The surface this nanobody covers on its target, a bacterial RidA family protein, consists of one face of a helix, a neighbouring strand and the loops around them.

Target sequence: MKVLPYSPYILKGNILFISGQLGINENNEIVSDDATEQFKQALKNLNNILLSTGFSKEDIVKTTIFITDESYFSQINEEFSKFFDNHKPTRTTIIVKALPKSAKVEIEAIAIK

Starting nanobody: EVQLVESGGGLVQAGGSLRLSCAASGSRSIVYARRWYRQAPGKQRELVASIFLDGRIEYVDSVKGRFTISRDNAENTLYLQMNSLKPEDTAVYYCWDIYSGNVFKEYWGQGTQVTVSS

Residues are numbered sequentially along each chain, without an antibody scheme. All structures and outcomes here come from computation, not from experiment.

At the start, the binder's CDR3 lies across the target helix (Asn45 to Thr53) and the loop around Glu26, while CDR1 and CDR2 gather near the helix's end.

What does p.Tyr32Arg/p.Phe52Leu/p.Asn102Pro, one change in each CDR, do in the first round? It comes out far behind the start in the prediction. Binder Tyr32 originally rests on target Tyr9, Phe52 covers target Ser52, Thr53 and Gly54, and Asn102 hydrogen-bonds to the target's Glu26 backbone. The variant cannot be placed reliably, so the cost of losing two aromatic rings cannot be separated from that of adding proline.

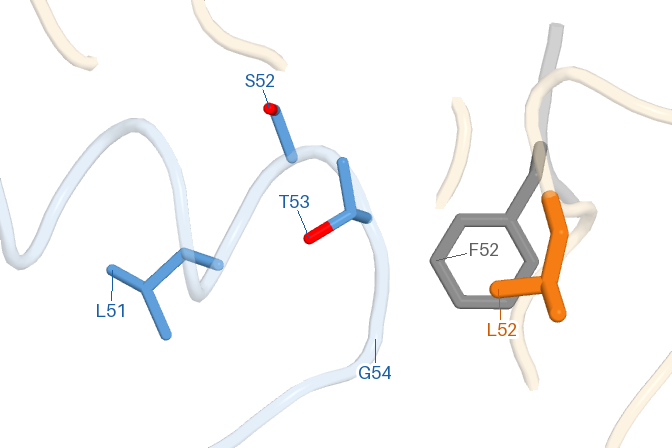
Binder p.Phe52Leu is overlaid on the earlier pose, with the old side chain gray, the new one orange and target Leu51 to Gly54 blue. Here and below, any dashes link polar atoms that lie close in one sampled model; only those that persist from model to model count as bonds in the text.

How does p.Leu53Ile in CDR2 fare? It comes out ahead in the prediction and becomes the running best. Leucine has no consistent target contact, whereas isoleucine grazes target Tyr9. So light a touch hardly explains the gain, though branching nearer the backbone may suit the loop.

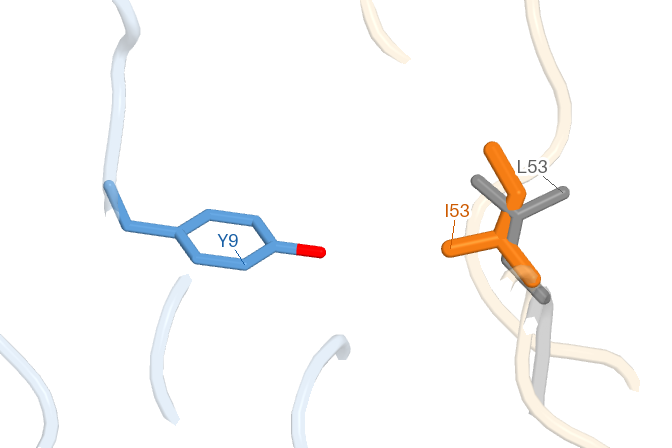
Binder p.Leu53Ile is shown beside target Tyr9.

With Ile53 carried forward, what comes of p.Phe52Leu/p.Asn102Ser/p.Lys105Ser? The set is expected to hurt greatly. Binder Leu52 reaches only target Gly54, although binder Tyr32 picks up target Ser52. In CDR3, Ser102 preserves asparagine's contacts, while Ser105 still touches target Glu26 but lacks lysine's salt bridge. The lost ring and lost charge are both plausible causes.

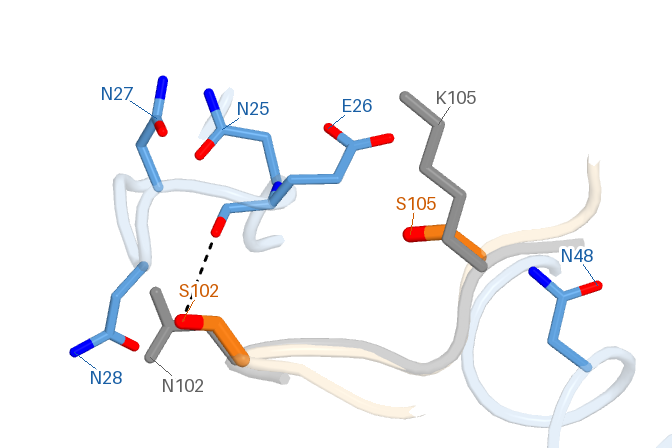
Binder p.Asn102Ser/p.Lys105Ser appears with target Asn25 to Asn28 and Asn48.

Where does p.Glu58Trp/p.Ile98Gln/p.Val103Glu land? Far behind the running best in the prediction. Beforehand, binder Glu58 only brushes target Lys113, Ile98 sits against target Asn48 and Ser52, and Val103 nestles among target Ile24, Asn25, Glu26 and Asn45. No dependable pose emerges, but two nonpolar contacts turn polar, and the new glutamate might repel target Glu26.

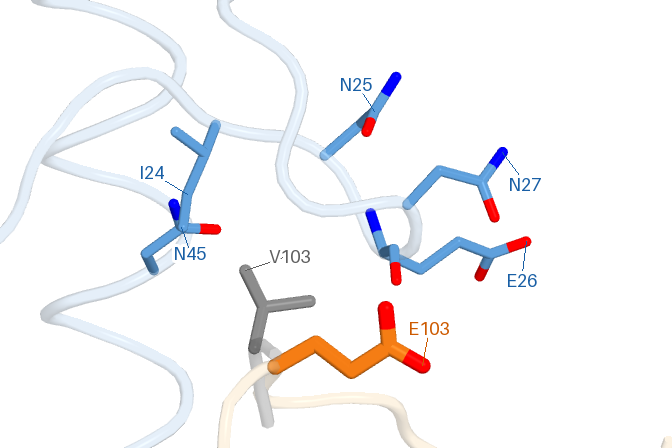
Binder p.Val103Glu is superimposed on the earlier pose near target Ile24 to Asn27 and Asn45.

What about p.Trp96Ser alone, at the base of CDR3? It is expected to hurt badly. Tryptophan lies against Leu51 of the target helix, and with serine the binder's placement becomes uncertain. A small hydroxyl side chain probably cannot replace that broad hydrophobic cover.

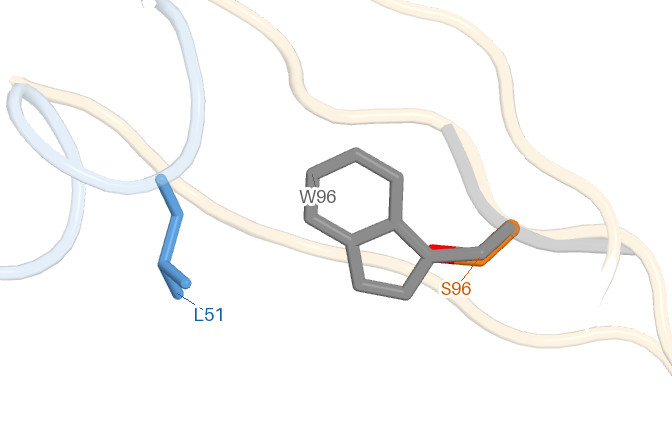
Binder p.Trp96Ser is laid onto the earlier pose beside target Leu51.

How does p.Ile53Leu/p.Glu58Tyr/p.Ile98Leu compare? It falls far behind in the prediction. The round undoes binder Ile53, removes the acid near target Lys113 and reshapes the side chain facing target Asn48 and Ser52. Without a trustworthy pose, the contacts cannot say which matters most.

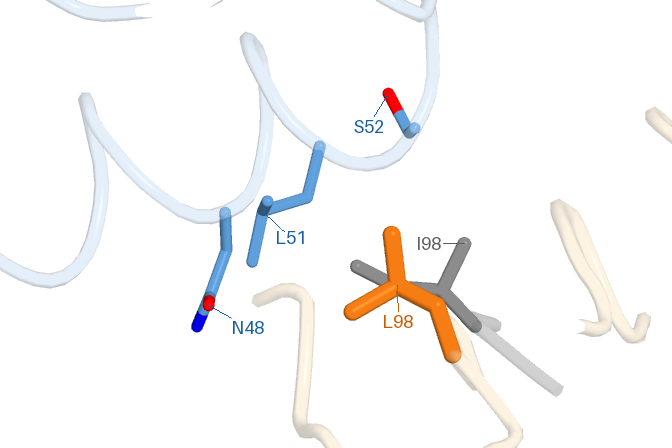
Binder p.Ile98Leu is drawn with target Asn48, Leu51 and Ser52.

What follows from p.Asn102Tyr/p.Glu106Gln in CDR3? The pair is expected to help and joins the running best. Binder Tyr102 gives up asparagine's hydrogen bond to the target's Glu26 backbone, but still contacts Glu26 and Asn28 and extends to Met1 and Asn27. Binder Glu106 only skims target Asn48 and Leu51, whereas Gln106, whose amide can donate as well as accept, hydrogen-bonds to Asn48. Either change could supply the gain.

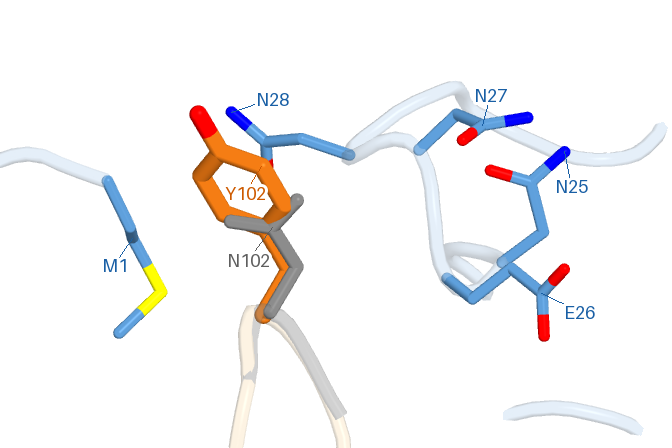
Binder p.Asn102Tyr is shown with target Met1 and Asn25 to Asn28.

On this background, what does p.Tyr32Arg/p.Phe52Leu/p.Tyr102Lys do? The prediction puts it far behind. Three binder rings go at once: from target Tyr9, from the helix's end and from the Glu26 loop. Their replacements have no reliable placement, so lost aromatic packing is only a likely explanation.

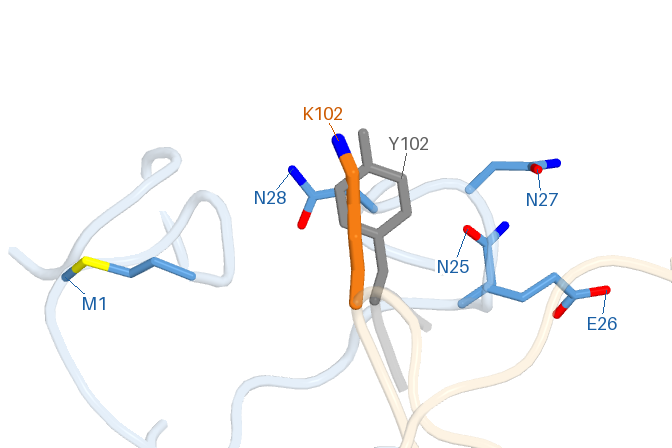
Binder p.Tyr102Lys appears beside target Met1 and Asn25 to Asn28.

What is the effect of p.Phe104Ile in CDR3? It is expected to hurt a great deal. Isoleucine retains contact with target Pro8, Tyr9, Asn48 and Ile49, along with the backbone hydrogen bond to Asn48. It loses target Ser52, which binder Tyr32 now touches. The ring apparently fills the space between helix and strand in a way the smaller side chain cannot.

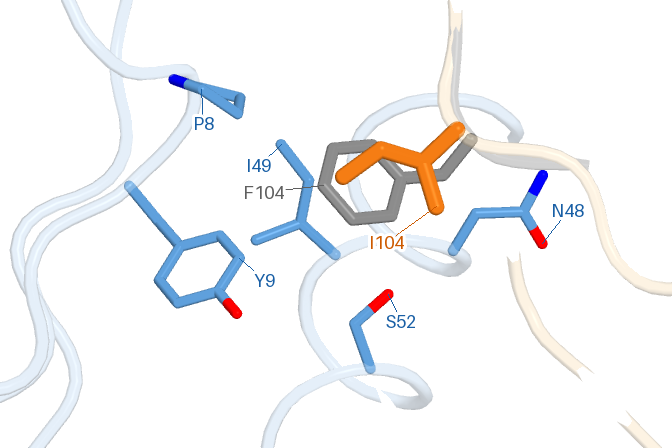
Binder p.Phe104Ile sits among target Pro8, Tyr9, Asn48, Ile49 and Ser52.

How does p.Arg35Ser/p.Gly101Tyr turn out? It ends up far behind in the prediction. Arg35 in CDR1 donates a hydrogen bond to the target's Leu51 backbone, and Gly101 in CDR3 just reaches target Met1. Serine may be too short, or tyrosine may disturb the loop; the variant's pose is too uncertain to tell.

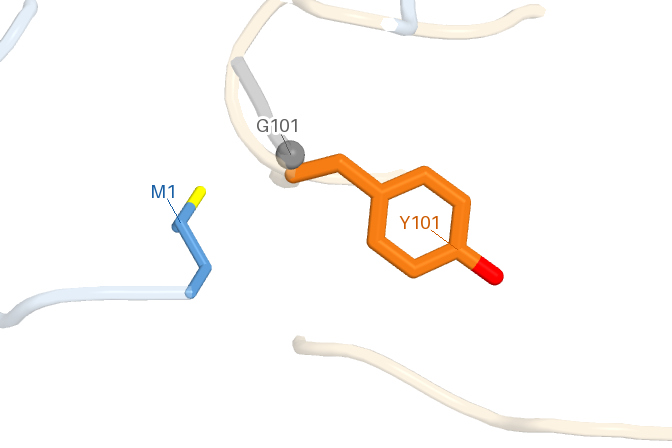
Binder p.Gly101Tyr is overlaid on the earlier pose near target Met1.

And p.Tyr102Glu by itself? It comes out behind in the prediction, though less severely than the preceding round. Glutamate keeps contact with target Glu26 and Asn28 but loses Met1 and Asn27. This suggests that the ring's breadth is useful, and an acid beside target Glu26 may add repulsion.

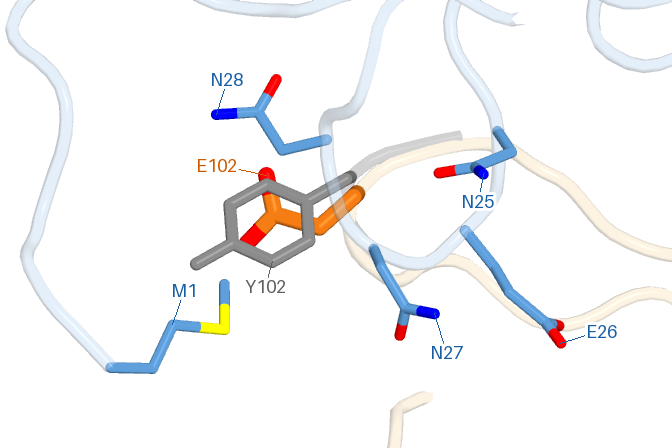
Binder p.Tyr102Glu is drawn with target Met1 and Asn25 to Asn28.

What happens with p.Asp54Trp/p.Glu58Pro/p.Gly101Leu? Together they are expected to hurt severely. The original binder residues only graze target Leu11, Lys113 and Met1, respectively, and the variant has no convincing pose. Such faint contacts explain little, although added bulk or altered loop shape could be responsible.

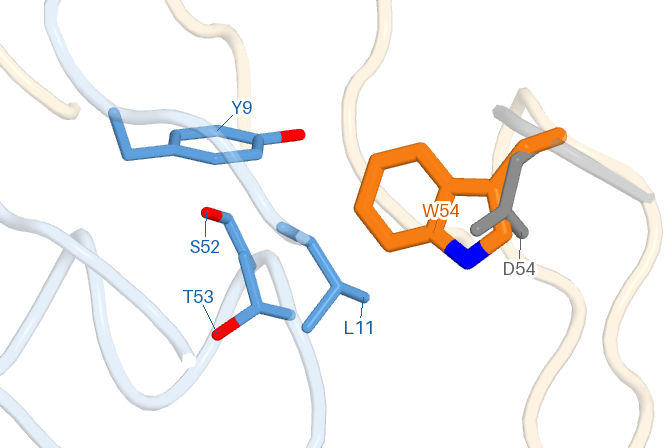
Binder p.Asp54Trp is set onto the earlier pose with target Tyr9, Leu11, Ser52 and Thr53.

Where does p.Gly101Phe/p.Val103Arg/p.Lys105Ser leave the design? It trails far behind in the prediction. Binder Phe101 gains target Met1 as binder Tyr102 loses it, and Arg103 keeps valine's neighbours. Ser105 forfeits the salt bridge and scarcely reaches target Glu26 and Asn48. That loss may matter, as may fitting a long, charged arginine into valine's place.

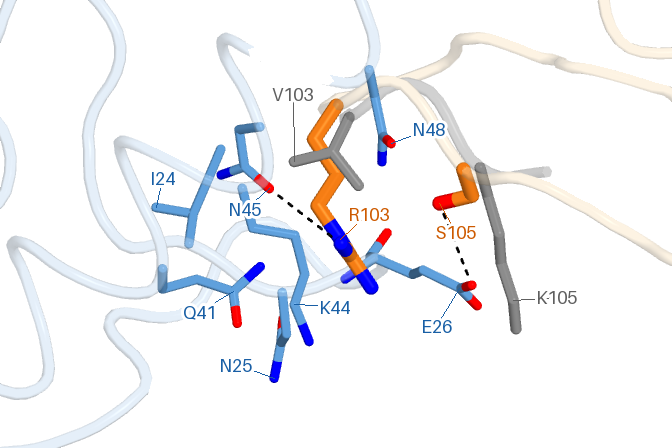
Binder p.Val103Arg/p.Lys105Ser appears with target Ile24 to Glu26, Gln41, Lys44, Asn45 and Asn48.

What does p.Ile98Thr do on its own? It is expected to hurt substantially. Threonine stays against target Ser52 and adds a hydrogen bond to it, yet loses target Asn48, while binder Lys105 loses its packing against target Glu26. The new bond seemingly cannot repay the missing nonpolar bulk, even against polar helix residues.

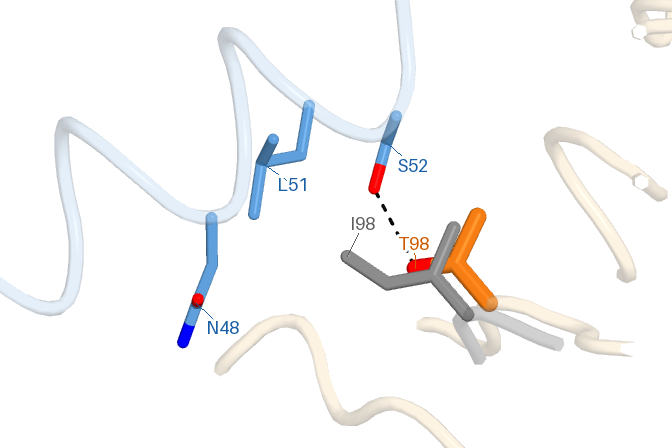
Binder p.Ile98Thr is shown against target Asn48, Leu51 and Ser52.

How does p.Glu58Ala/p.Ile98Ala fare? The prediction leaves it far behind, with no reliable pose. Alanine trims both the acid near target Lys113 and the side chain covering target Asn48 and Ser52. This fits a need for isoleucine at binder position 98, without isolating it.

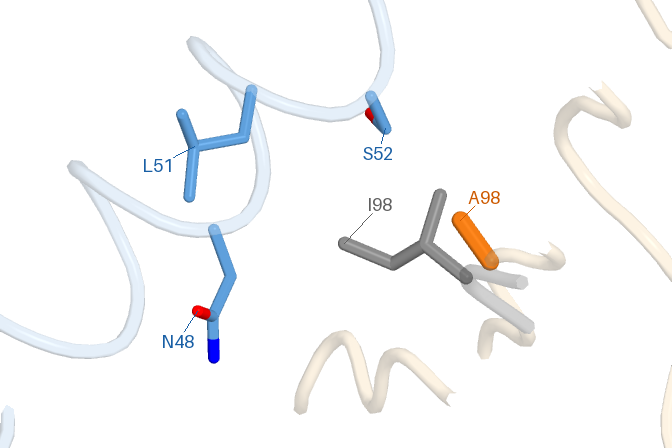
Binder p.Ile98Ala is drawn beside target Asn48, Leu51 and Ser52.

What comes of p.Arg35Asn/p.Tyr102Arg? The pair is expected to hurt heavily. The binder loses the arginine that reaches the target's Leu51 backbone and the ring spanning Met1 and the Glu26 loop. Arg102 might seem a natural partner for target Glu26, but no dependable pose supports that pairing.

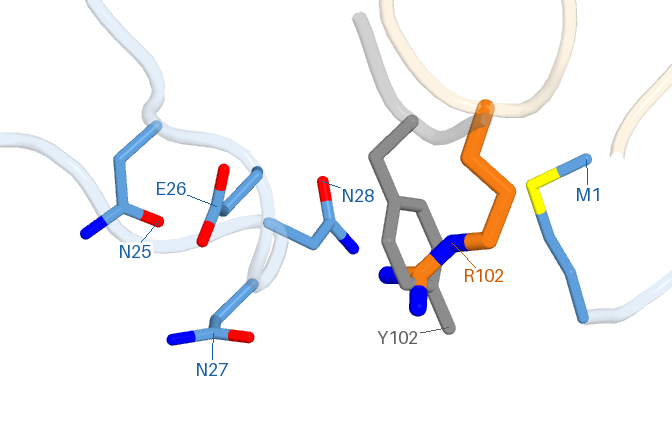
Binder p.Tyr102Arg is superimposed on the earlier pose with target Met1 and Asn25 to Asn28.

What does p.Ser29Leu/p.Tyr99Arg/p.Ser100Lys bring? It comes out ahead in the prediction, and all three changes are kept. None of the old side chains contacts the target consistently, nor does Leu29 in CDR1 or Arg99 in CDR3. Binder Lys100, however, now rests on target Pro8, and binder Gln106 settles against target Leu51. Lysine's long chain may suit proline's nonpolar ring, but no single change can take the credit.

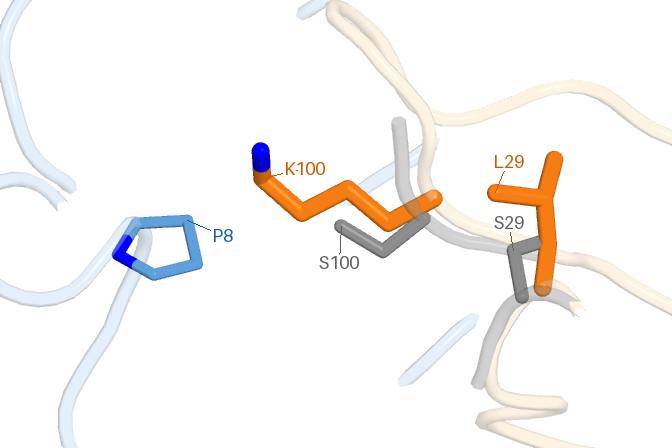
Binder p.Ser100Lys/p.Ser29Leu is shown with target Pro8.

The overall best therefore carries p.Ser29Leu/p.Leu53Ile/p.Tyr99Arg/p.Ser100Lys/p.Asn102Tyr/p.Glu106Gln and comes out far ahead of the start in the prediction.

Final nanobody: EVQLVESGGGLVQAGGSLRLSCAASGSRLIVYARRWYRQAPGKQRELVASIFIDGRIEYVDSVKGRFTISRDNAENTLYLQMNSLKPEDTAVYYCWDIRKGYVFKQYWGQGTQVTVSS

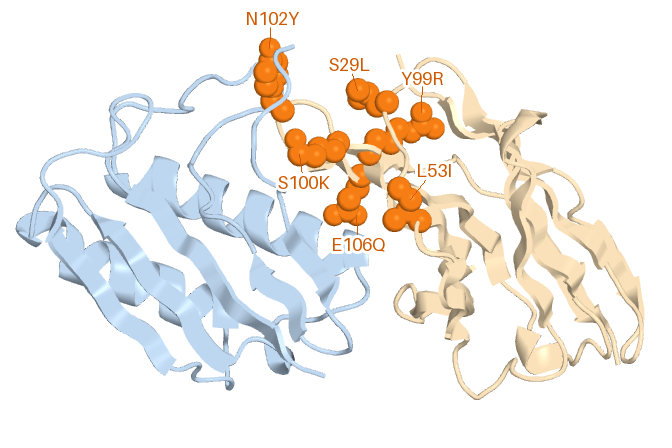
The whole complex shows the target in pale blue and the binder in pale orange, with side chains that differ from the start as orange spheres.

For this target, the predictions favor closely fitted hydrophobic side chains from CDR3 along the helix: Trp96 on target Leu51, Ile98 on Asn48 and Ser52, and Phe104 between the helix and Pro8 and Tyr9. Single changes support all three, as well as isoleucine over leucine at binder position 53 and tyrosine over glutamate at 102.

Less directly, combined changes support keeping binder Tyr32 and Phe52 aromatic, Val103 compact, Arg35 within reach of the target's Leu51 backbone and Lys105 paired with target Glu26. Binder Lys100 and Gln106 also belong to favored sets. In the final model, binder Arg56 hydrogen-bonds to the target's Thr53 backbone and Glu58 forms a salt bridge with target Lys113, though neither is tested alone.

The predictions disfavor shrinking the hydrophobic contacts, trading them for small polar groups, or replacing the ring beside target Glu26 with an acid.